# A minibinder against endoribonuclease YbeY

The starting design is a 72-residue minibinder that rests its second and third helices against endoribonuclease YbeY from Acidobacteriota. All structures and binding outcomes here are computed rather than measured, so experiments could differ.

Target sequence: MLLLNRQRTTRADWDLVRRFLRRLSAELAPSGFSVCLLSDRGIRRYNKQFRGVDQPTDVLSFPVGGPRTGKREYLGDILISVETARDNAGRFGLRLEEELQVLALHGVLHLLGYDHERDHGEMARLERRWTRRLGLPQSLTERARSSR

Starting design: FLKELKEFGKKVIKIKTTDDPEVFLIFRLDAKAYAAKLLRKVKNDPEKRKIVEDAKKYMEKAILKKQRELSQ

Co-folded model of the target and the binder:
Amino acid sequence: MLLLNRQRTTRADWDLVRRFLRRLSAELAPSGFSVCLLSDRGIRRYNKQFRGVDQPTDVLSFPVGGPRTGKREYLGDILISVETARDNAGRFGLRLEEELQVLALHGVLHLLGYDHERDHGEMARLERRWTRRLGLPQSLTERARSSR
Amino acid sequence: FLKELKEFGKKVIKIKTTDDPEVFLIFRLDAKAYAAKLLRKVKNDPEKRKIVEDAKKYMEKAILKKQRELSQ
Repeated sequence: MLLLNRQRTTRADWDLVRRFLRRLSAELAPSGFSVCLLSDRGIRRYNKQFRGVDQPTDVLSFPVGGPRTGKREYLGDILISVETARDNAGRFGLRLEEELQVLALHGVLHLLGYDHERDHGEMARLERRWTRRLGLPQSLTERARSSR
Repeated sequence: FLKELKEFGKKVIKIKTTDDPEVFLIFRLDAKAYAAKLLRKVKNDPEKRKIVEDAKKYMEKAILKKQRELSQ
């Protein structure tokens, strides 16, 4: 598991975030992943290139390719906008570090092949289970449903 | 089209030749994003789309190989 911080717009307790990511890797994604922290401008560039959408977003997941059965060494990469995470944290009454942890969990589930738009609620159920297990305040999927 | 394939190939070479884990992350992100952009550009041309899909699979194999090398 690698955490790369490529933004200076927002400060947070990066040691706390790194400790959570190590736990997330050990418990849910032992084959490994990385997280790259970006500004809104930084993630907008990747979002435009990867999805064709010229907007910032909170999280992007970049799987390496189709997984094979058994033990995998590497799942892919997760990009998080720390600026969008800060705005979200304010809107939902979370600390920034909690929001970053919520986004990282969501990103890992996508790297594992879950897709909440096509899975008849499977990702949402897994997200709730892991949210509780990891001590997080709420899941991204639950939050989106509640705020609508 | 040929210029874009050559540019994609250069990005894959950068992946294969780096030994720094943080530089490797940047290079694979750039390559994956470029591949996605190129696939959208050629989505309506089955022959070009196949060429890009094959190049993307080569990139994916190179990423996994480099990851295993750096993890040893």

Helix 2 makes most of the interface. Binder Glu22, Leu25 and Ile26 lie on the target's strands around Leu4, while binder Leu29 sits among target Cys36, Tyr46, Phe62, Asp77 and Leu79. Binder Arg28 and Lys32 form salt bridges with target Asp77. Further along, binder Ala33 and Ala36 face a target helix, and binder Arg40 hydrogen-bonds to the backbone at its end. Helix 3 leans on target loop residues Val64, Glu73 and Tyr74.

Every change is made in the binder, and each design is compared with its parent, the best design so far.

1. Leu29Gln with Arg40Asp is a large predicted loss for binding. In the parent, Leu29 fills a mostly hydrophobic pocket and Arg40 hydrogen-bonds to the backbone of target Lys48, Gln49 and Phe50. The variant cannot be placed reliably, so its contacts are unknown. Burying a polar amide and removing a hydrogen-bond donor could both be costly, but their effects are not separated.

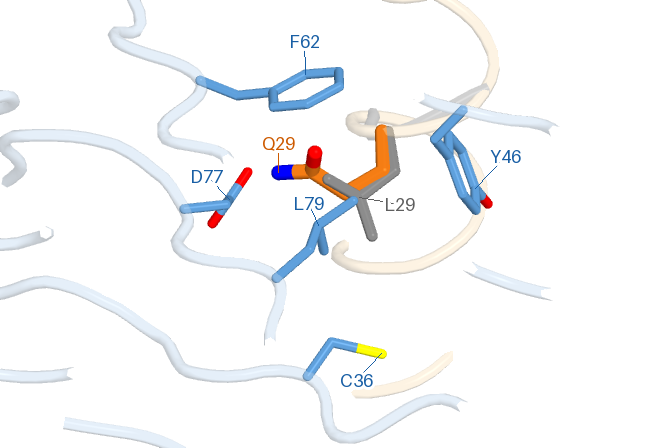
Leu29Gln laid onto the parent's pose, with the old side chain gray, the new one orange, and target Cys36, Tyr46, Phe62, Asp77 and Leu79 blue. The close-ups each come from a single predicted structure, whose polar contacts are dashed; some don't hold up in repeat predictions, and the text doesn't count them.

2. The Ala36Met variant shows essentially unchanged binding in the model. Both side chains rest against target Phe50. Methionine finds no additional partner, which suggests that there is room here but little reward for filling it. The parent keeps alanine.

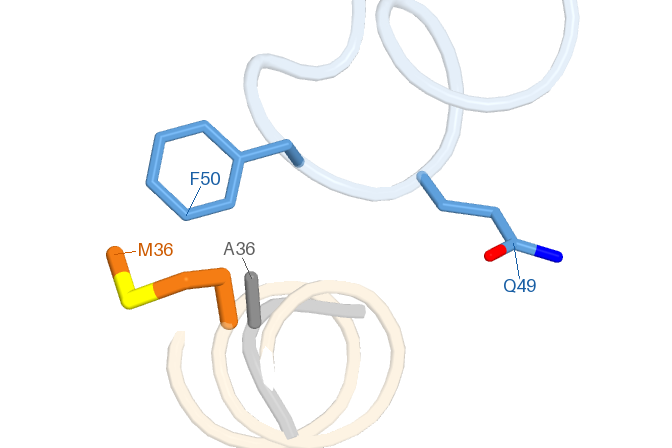
Ala36Met beside target Gln49 and Phe50.

3. Arg40Glu is predicted to reduce affinity sharply relative to the parent. Arginine bonds to the backbone at the end of the target helix and lies against target Arg51 and Gly52, whereas glutamate holds no lasting contact. Carbonyl oxygens exposed at a helix end suit a positive hydrogen-bond donor, a role glutamate cannot fill. The bonds from binder Asp30 to target Tyr46 and binder Lys37 to target Gln49 also disappear.

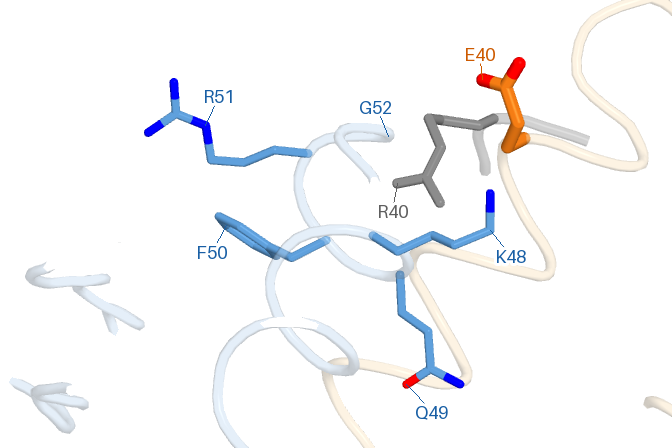
Arg40Glu with target Lys48, Gln49, Phe50, Arg51 and Gly52.

4. Ala36Ser with Arg40Ser is a large loss for computed binding. Ser36 stays against target Phe50 and adds a hydrogen bond to its backbone, but Ser40 keeps none of arginine's contacts. Serine is probably too short to reach the helix end. That reading agrees with design 3, although a cost from Ser36 cannot be excluded.

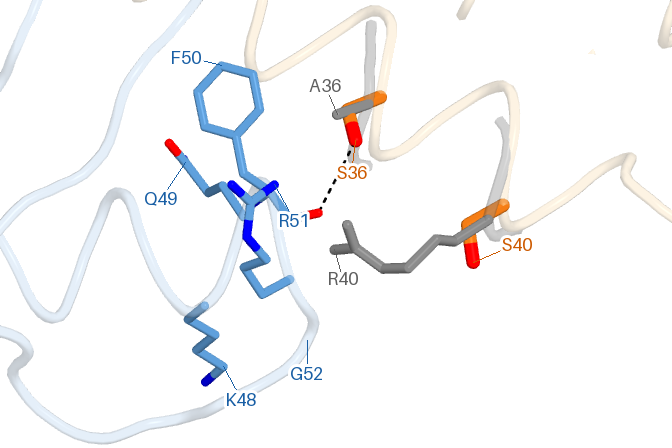
Ala36Ser and Arg40Ser along the target segment from Lys48 to Gly52.

5. The Leu29Ile variant shows improved predicted binding and becomes the parent. Isoleucine keeps the contacts with target Tyr46, Phe62, Asp77 and Leu79 but leaves Cys36. Elsewhere, binder Arg28 gains a hydrogen bond to target Ser34, and binder Ile63 eases away from target Val64. The branch nearer the backbone may seat the helix more favorably while keeping the pocket hydrophobic.

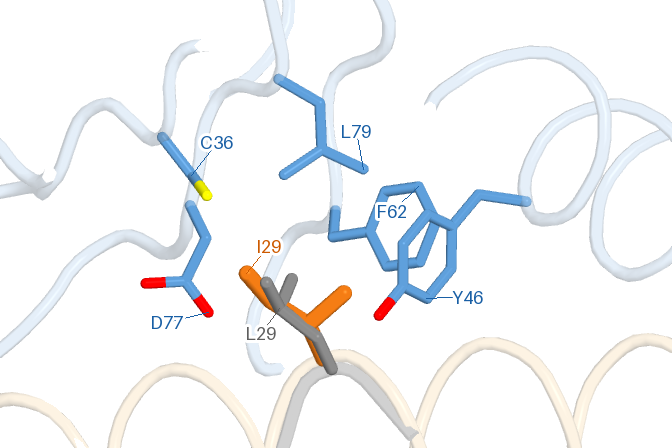
Leu29Ile among target Cys36, Tyr46, Phe62, Asp77 and Leu79.

6. Ile63Lys is expected to weaken affinity greatly against the new parent. Isoleucine only grazes target Val64 and Tyr74, and lysine finds no stable partner. On helix 2, Arg28 loses its bond to target Ser34 and its packing against Asp77, and binder Lys32 loses its bond to the backbone of target Phe62. Ile63 may therefore matter mainly by supporting the neighboring helix.

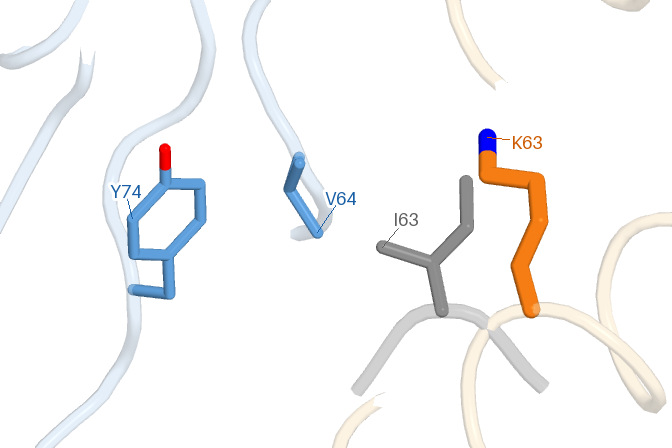
Ile63Lys near target Val64 and Tyr74.

7. Glu60Asp is binding-neutral in the prediction. Glutamate touches target Gly65, while the shorter aspartate also contacts target Val64 and hydrogen-bonds to the Gly65 backbone. These added loop contacts bring no clear benefit, and the change is not kept.

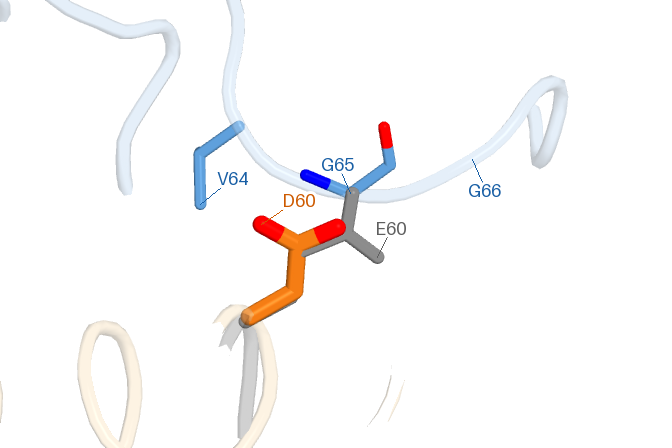
Glu60Asp beside target Val64, Gly65 and Gly66.

8. The variant with Lys32Met and Leu64Glu shows reduced binding in the model. Met32 gives up lysine's salt bridge to target Asp77 and backbone bond to Phe62, and lies against target Phe62 and Val64. Glu64 loses leucine's packing with target Val64 and Tyr74 and brings a negative charge close to target Glu73. That repulsion and lost packing are plausible costs, though this pair does not isolate them.

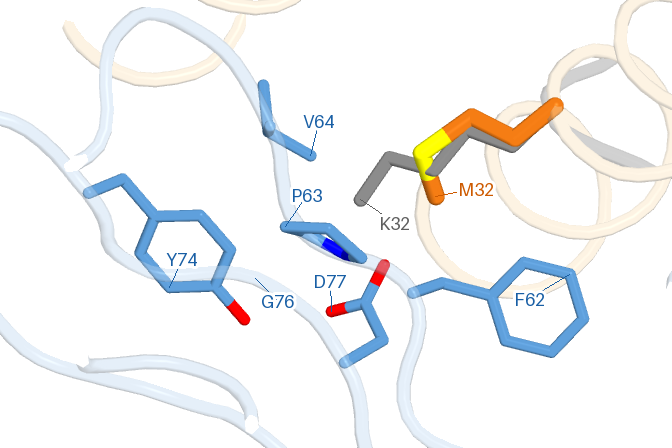
Lys32Met with target Phe62, Val64, Tyr74 and Asp77.

9. Gln67Val is predicted to preserve the parent's affinity. Either side chain lies against target Tyr74, so the contact seems not to need glutamine's amide. Gln67 stays.

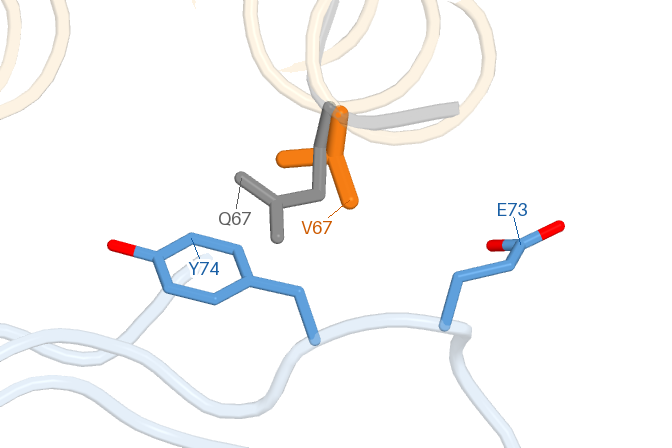
Gln67Val beside target Glu73 and Tyr74.

10. Ile26Asp with Glu60Ile is a large loss for modelled binding. In the parent, Ile26 covers target Leu4 and Arg6, and binder Glu60 touches target Gly65. No dependable arrangement emerges for the variant. Aspartate may be a poor neighbor for leucine despite the nearby arginine, but either change could be responsible.

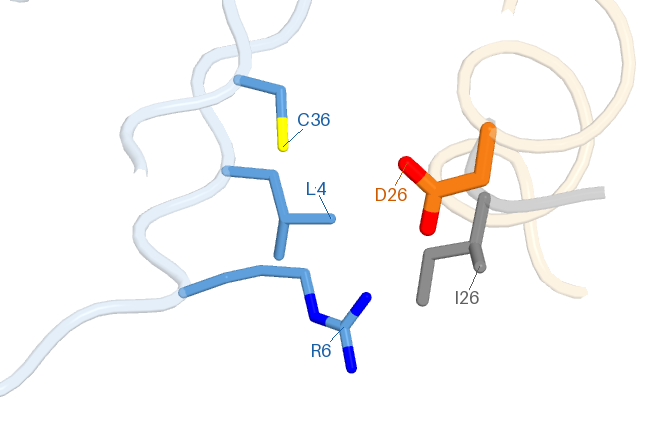
Ile26Asp laid onto the parent's pose, with target Leu4, Arg6 and Cys36.

11. The variant with Lys32Met and Ala36Gly shows improved computed binding, and both changes carry forward. Met32 keeps the packing against target Phe62 without lysine's polar bonds, while Gly36 only brushes target Gln49 and Phe50. Binder Ile29 now reaches target Cys36, and binder Ile63 returns to target Val64.

Methionine may be easier than lysine to bury beside an aromatic ring, and glycine may let the helix settle differently, but neither is tested alone. The result does make Leu64Glu the likelier cause of the loss in design 8.

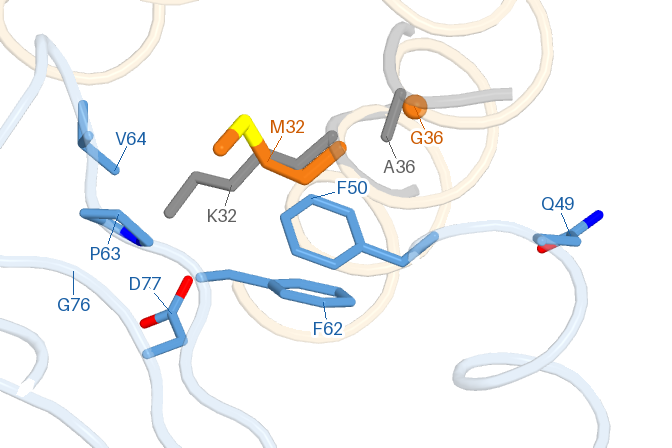
Lys32Met and Ala36Gly with target Gln49, Phe50, Phe62, Val64 and Asp77.

12. Pro21Lys with Glu60Asp is expected to leave affinity about level with the new parent. Position 21 only skims target Leu2 with either side chain. Glu60 already contacts target Val64 and bonds to the Gly65 backbone in this parent, and aspartate does the same. Binder Glu22 loses contact with target Leu2 at no evident cost. Neither change is kept.

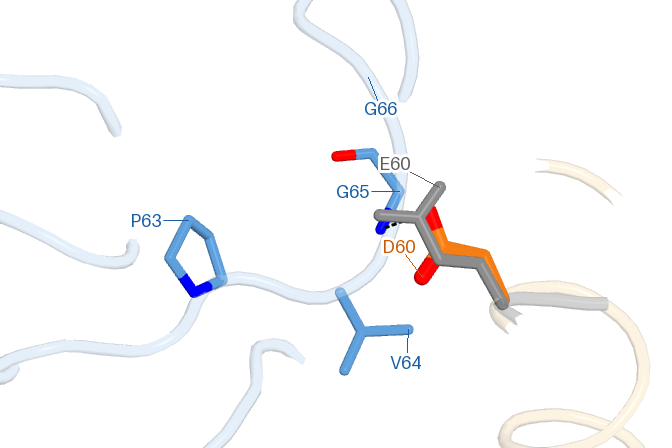
Glu60Asp against target Pro63, Val64, Gly65 and Gly66.

13. Lys57Glu with Met59Arg is a predicted loss for binding. Neither original residue holds a target contact, and of the replacements only Arg59 grazes target Val64. Binder Met32 gains packing, but binder Arg28 and Glu60 lose their hydrogen bonds to target Ser34 and Gly65, respectively. The effect appears indirect, perhaps a shift between the binder's helices, and cannot be assigned to one change.

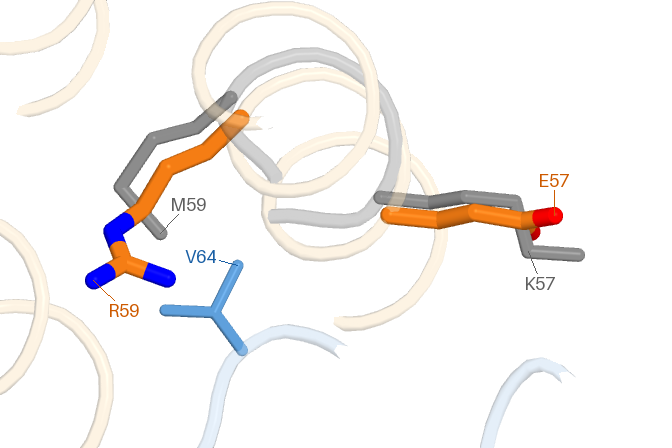
Lys57Glu and Met59Arg with target Val64.

14. The Glu60Asp variant, made on the current parent, shows much the same modelled binding. Both acids contact target Val64 and Gly65 and hydrogen-bond to the Gly65 backbone. The loop apparently accommodates either length, and Glu60 remains.

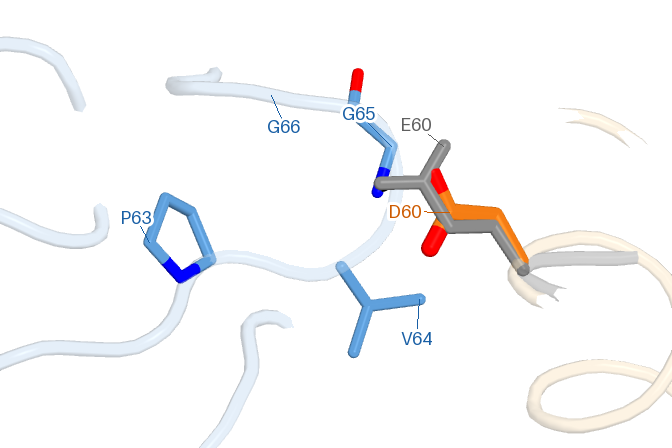
Glu60Asp along the target loop from Pro63 to Gly66.

15. Ala33Leu is predicted to lower affinity far below the parent's. Alanine fits against target Tyr46, Gln49 and Phe62, and leucine exchanges the Gln49 contact for Phe50. Binder Ile29 loses target Phe62, binder Arg28 its bond to target Ser34, and binder Glu22 its contact with target Leu2. The larger side chain probably acts as a wedge, disturbing the fit along helix 2.

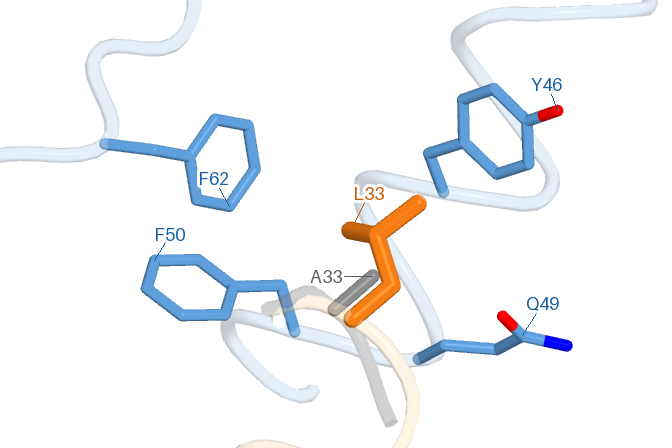
Ala33Leu among target Tyr46, Gln49, Phe50 and Phe62.

16. Lys48Arg is neutral for predicted binding. This binder position on helix 3 has no persistent target contact with either residue, and the charge is conserved. The parent is retained.

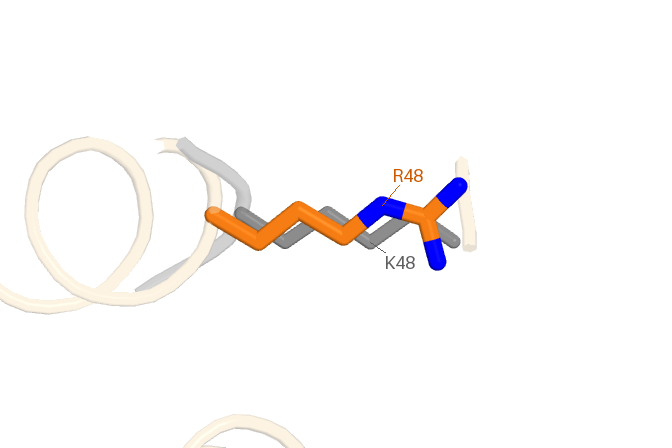
Binder Lys48Arg, with no target residue close enough to be drawn.

17. The variant with Ala33Thr and Ile63Asn shows greatly reduced computed binding. Thr33 keeps alanine's partners and adds target Phe50 and a hydrogen bond to Gln49, while Asn63 still touches target Val64. However, binder Leu25, Arg28 and Ile29 lose their respective contacts with target Leu2, Ser34 and Cys36. Extra bulk at 33 and polarity at 63 would fit designs 15 and 6, so either or both may contribute.

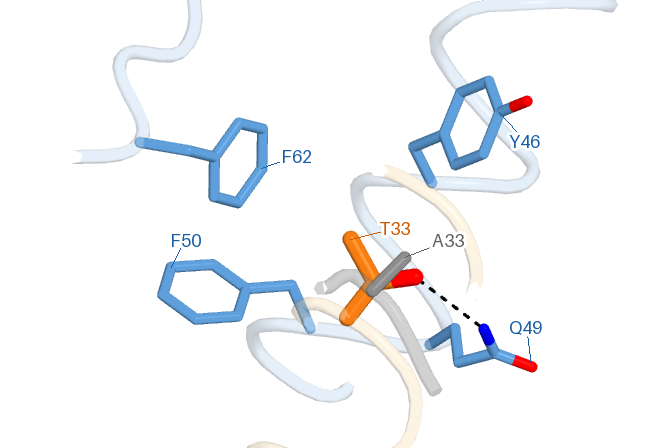
Ala33Thr among target Tyr46, Gln49, Phe50 and Phe62.

18. Gln67Val is expected to maintain affinity relative to the current parent. As in design 9, valine simply takes over glutamine's contact with target Tyr74, and it is not carried forward.

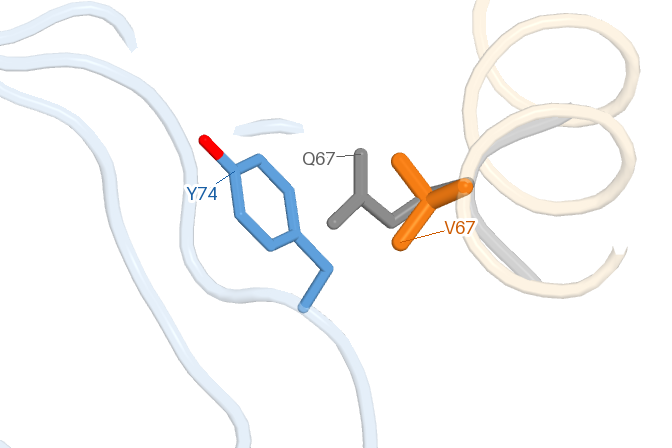
Gln67Val against target Tyr74.

The best design overall is design 11, which carries Leu29Ile, Lys32Met and Ala36Gly. It is predicted to bind far better than the start, and its interface is modelled with confidence.

Final design: FLKELKEFGKKVIKIKTTDDPEVFLIFRIDAMAYAGKLLRKVKNDPEKRKIVEDAKKYMEKAILKKQRELSQ

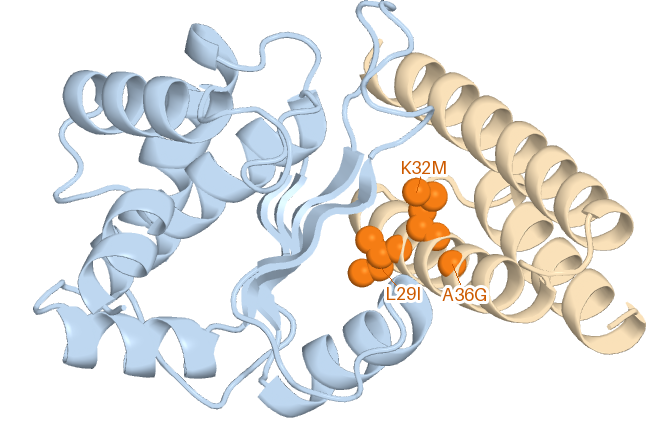
The final complex, with the target pale blue, the binder pale orange and the changes Leu29Ile, Lys32Met and Ala36Gly marked by orange spheres.

The predictions favor a closely seated helix 2 with a hydrophobic center. On the binder, that means isoleucine at 29 for the pocket around target Tyr46, Phe62 and Leu79, a side chain as small as alanine at 33, and methionine at 32 paired with glycine at 36. Binder Leu25 and Ile26 extend the nonpolar surface over the target's strands, though neither is tested alone.

Two binder arginines flank this center. Position 40 favors a long, positive donor for the backbone at the end of the target helix. Arg28 is never varied, but it links target Ser34, Tyr74 and Asp77, and its Ser34 bond disappears in several designs with weaker predicted binding. On helix 3, the predictions favor hydrophobic residues at 63 and 64, near target Val64 and Tyr74, while position 60 accepts either acid and 67 accepts glutamine or valine.

The clearest changes to avoid are an acid at 40, bulk at 33 and lysine at 63. Paired changes also argue, less directly, against serine at 40, polar residues at 26 and 29, an acid at 64 beside target Glu73, and Lys57Glu with Met59Arg. Across these predictions, adding a local contact appears to count for less than preserving the fit of helix 2 along its whole length.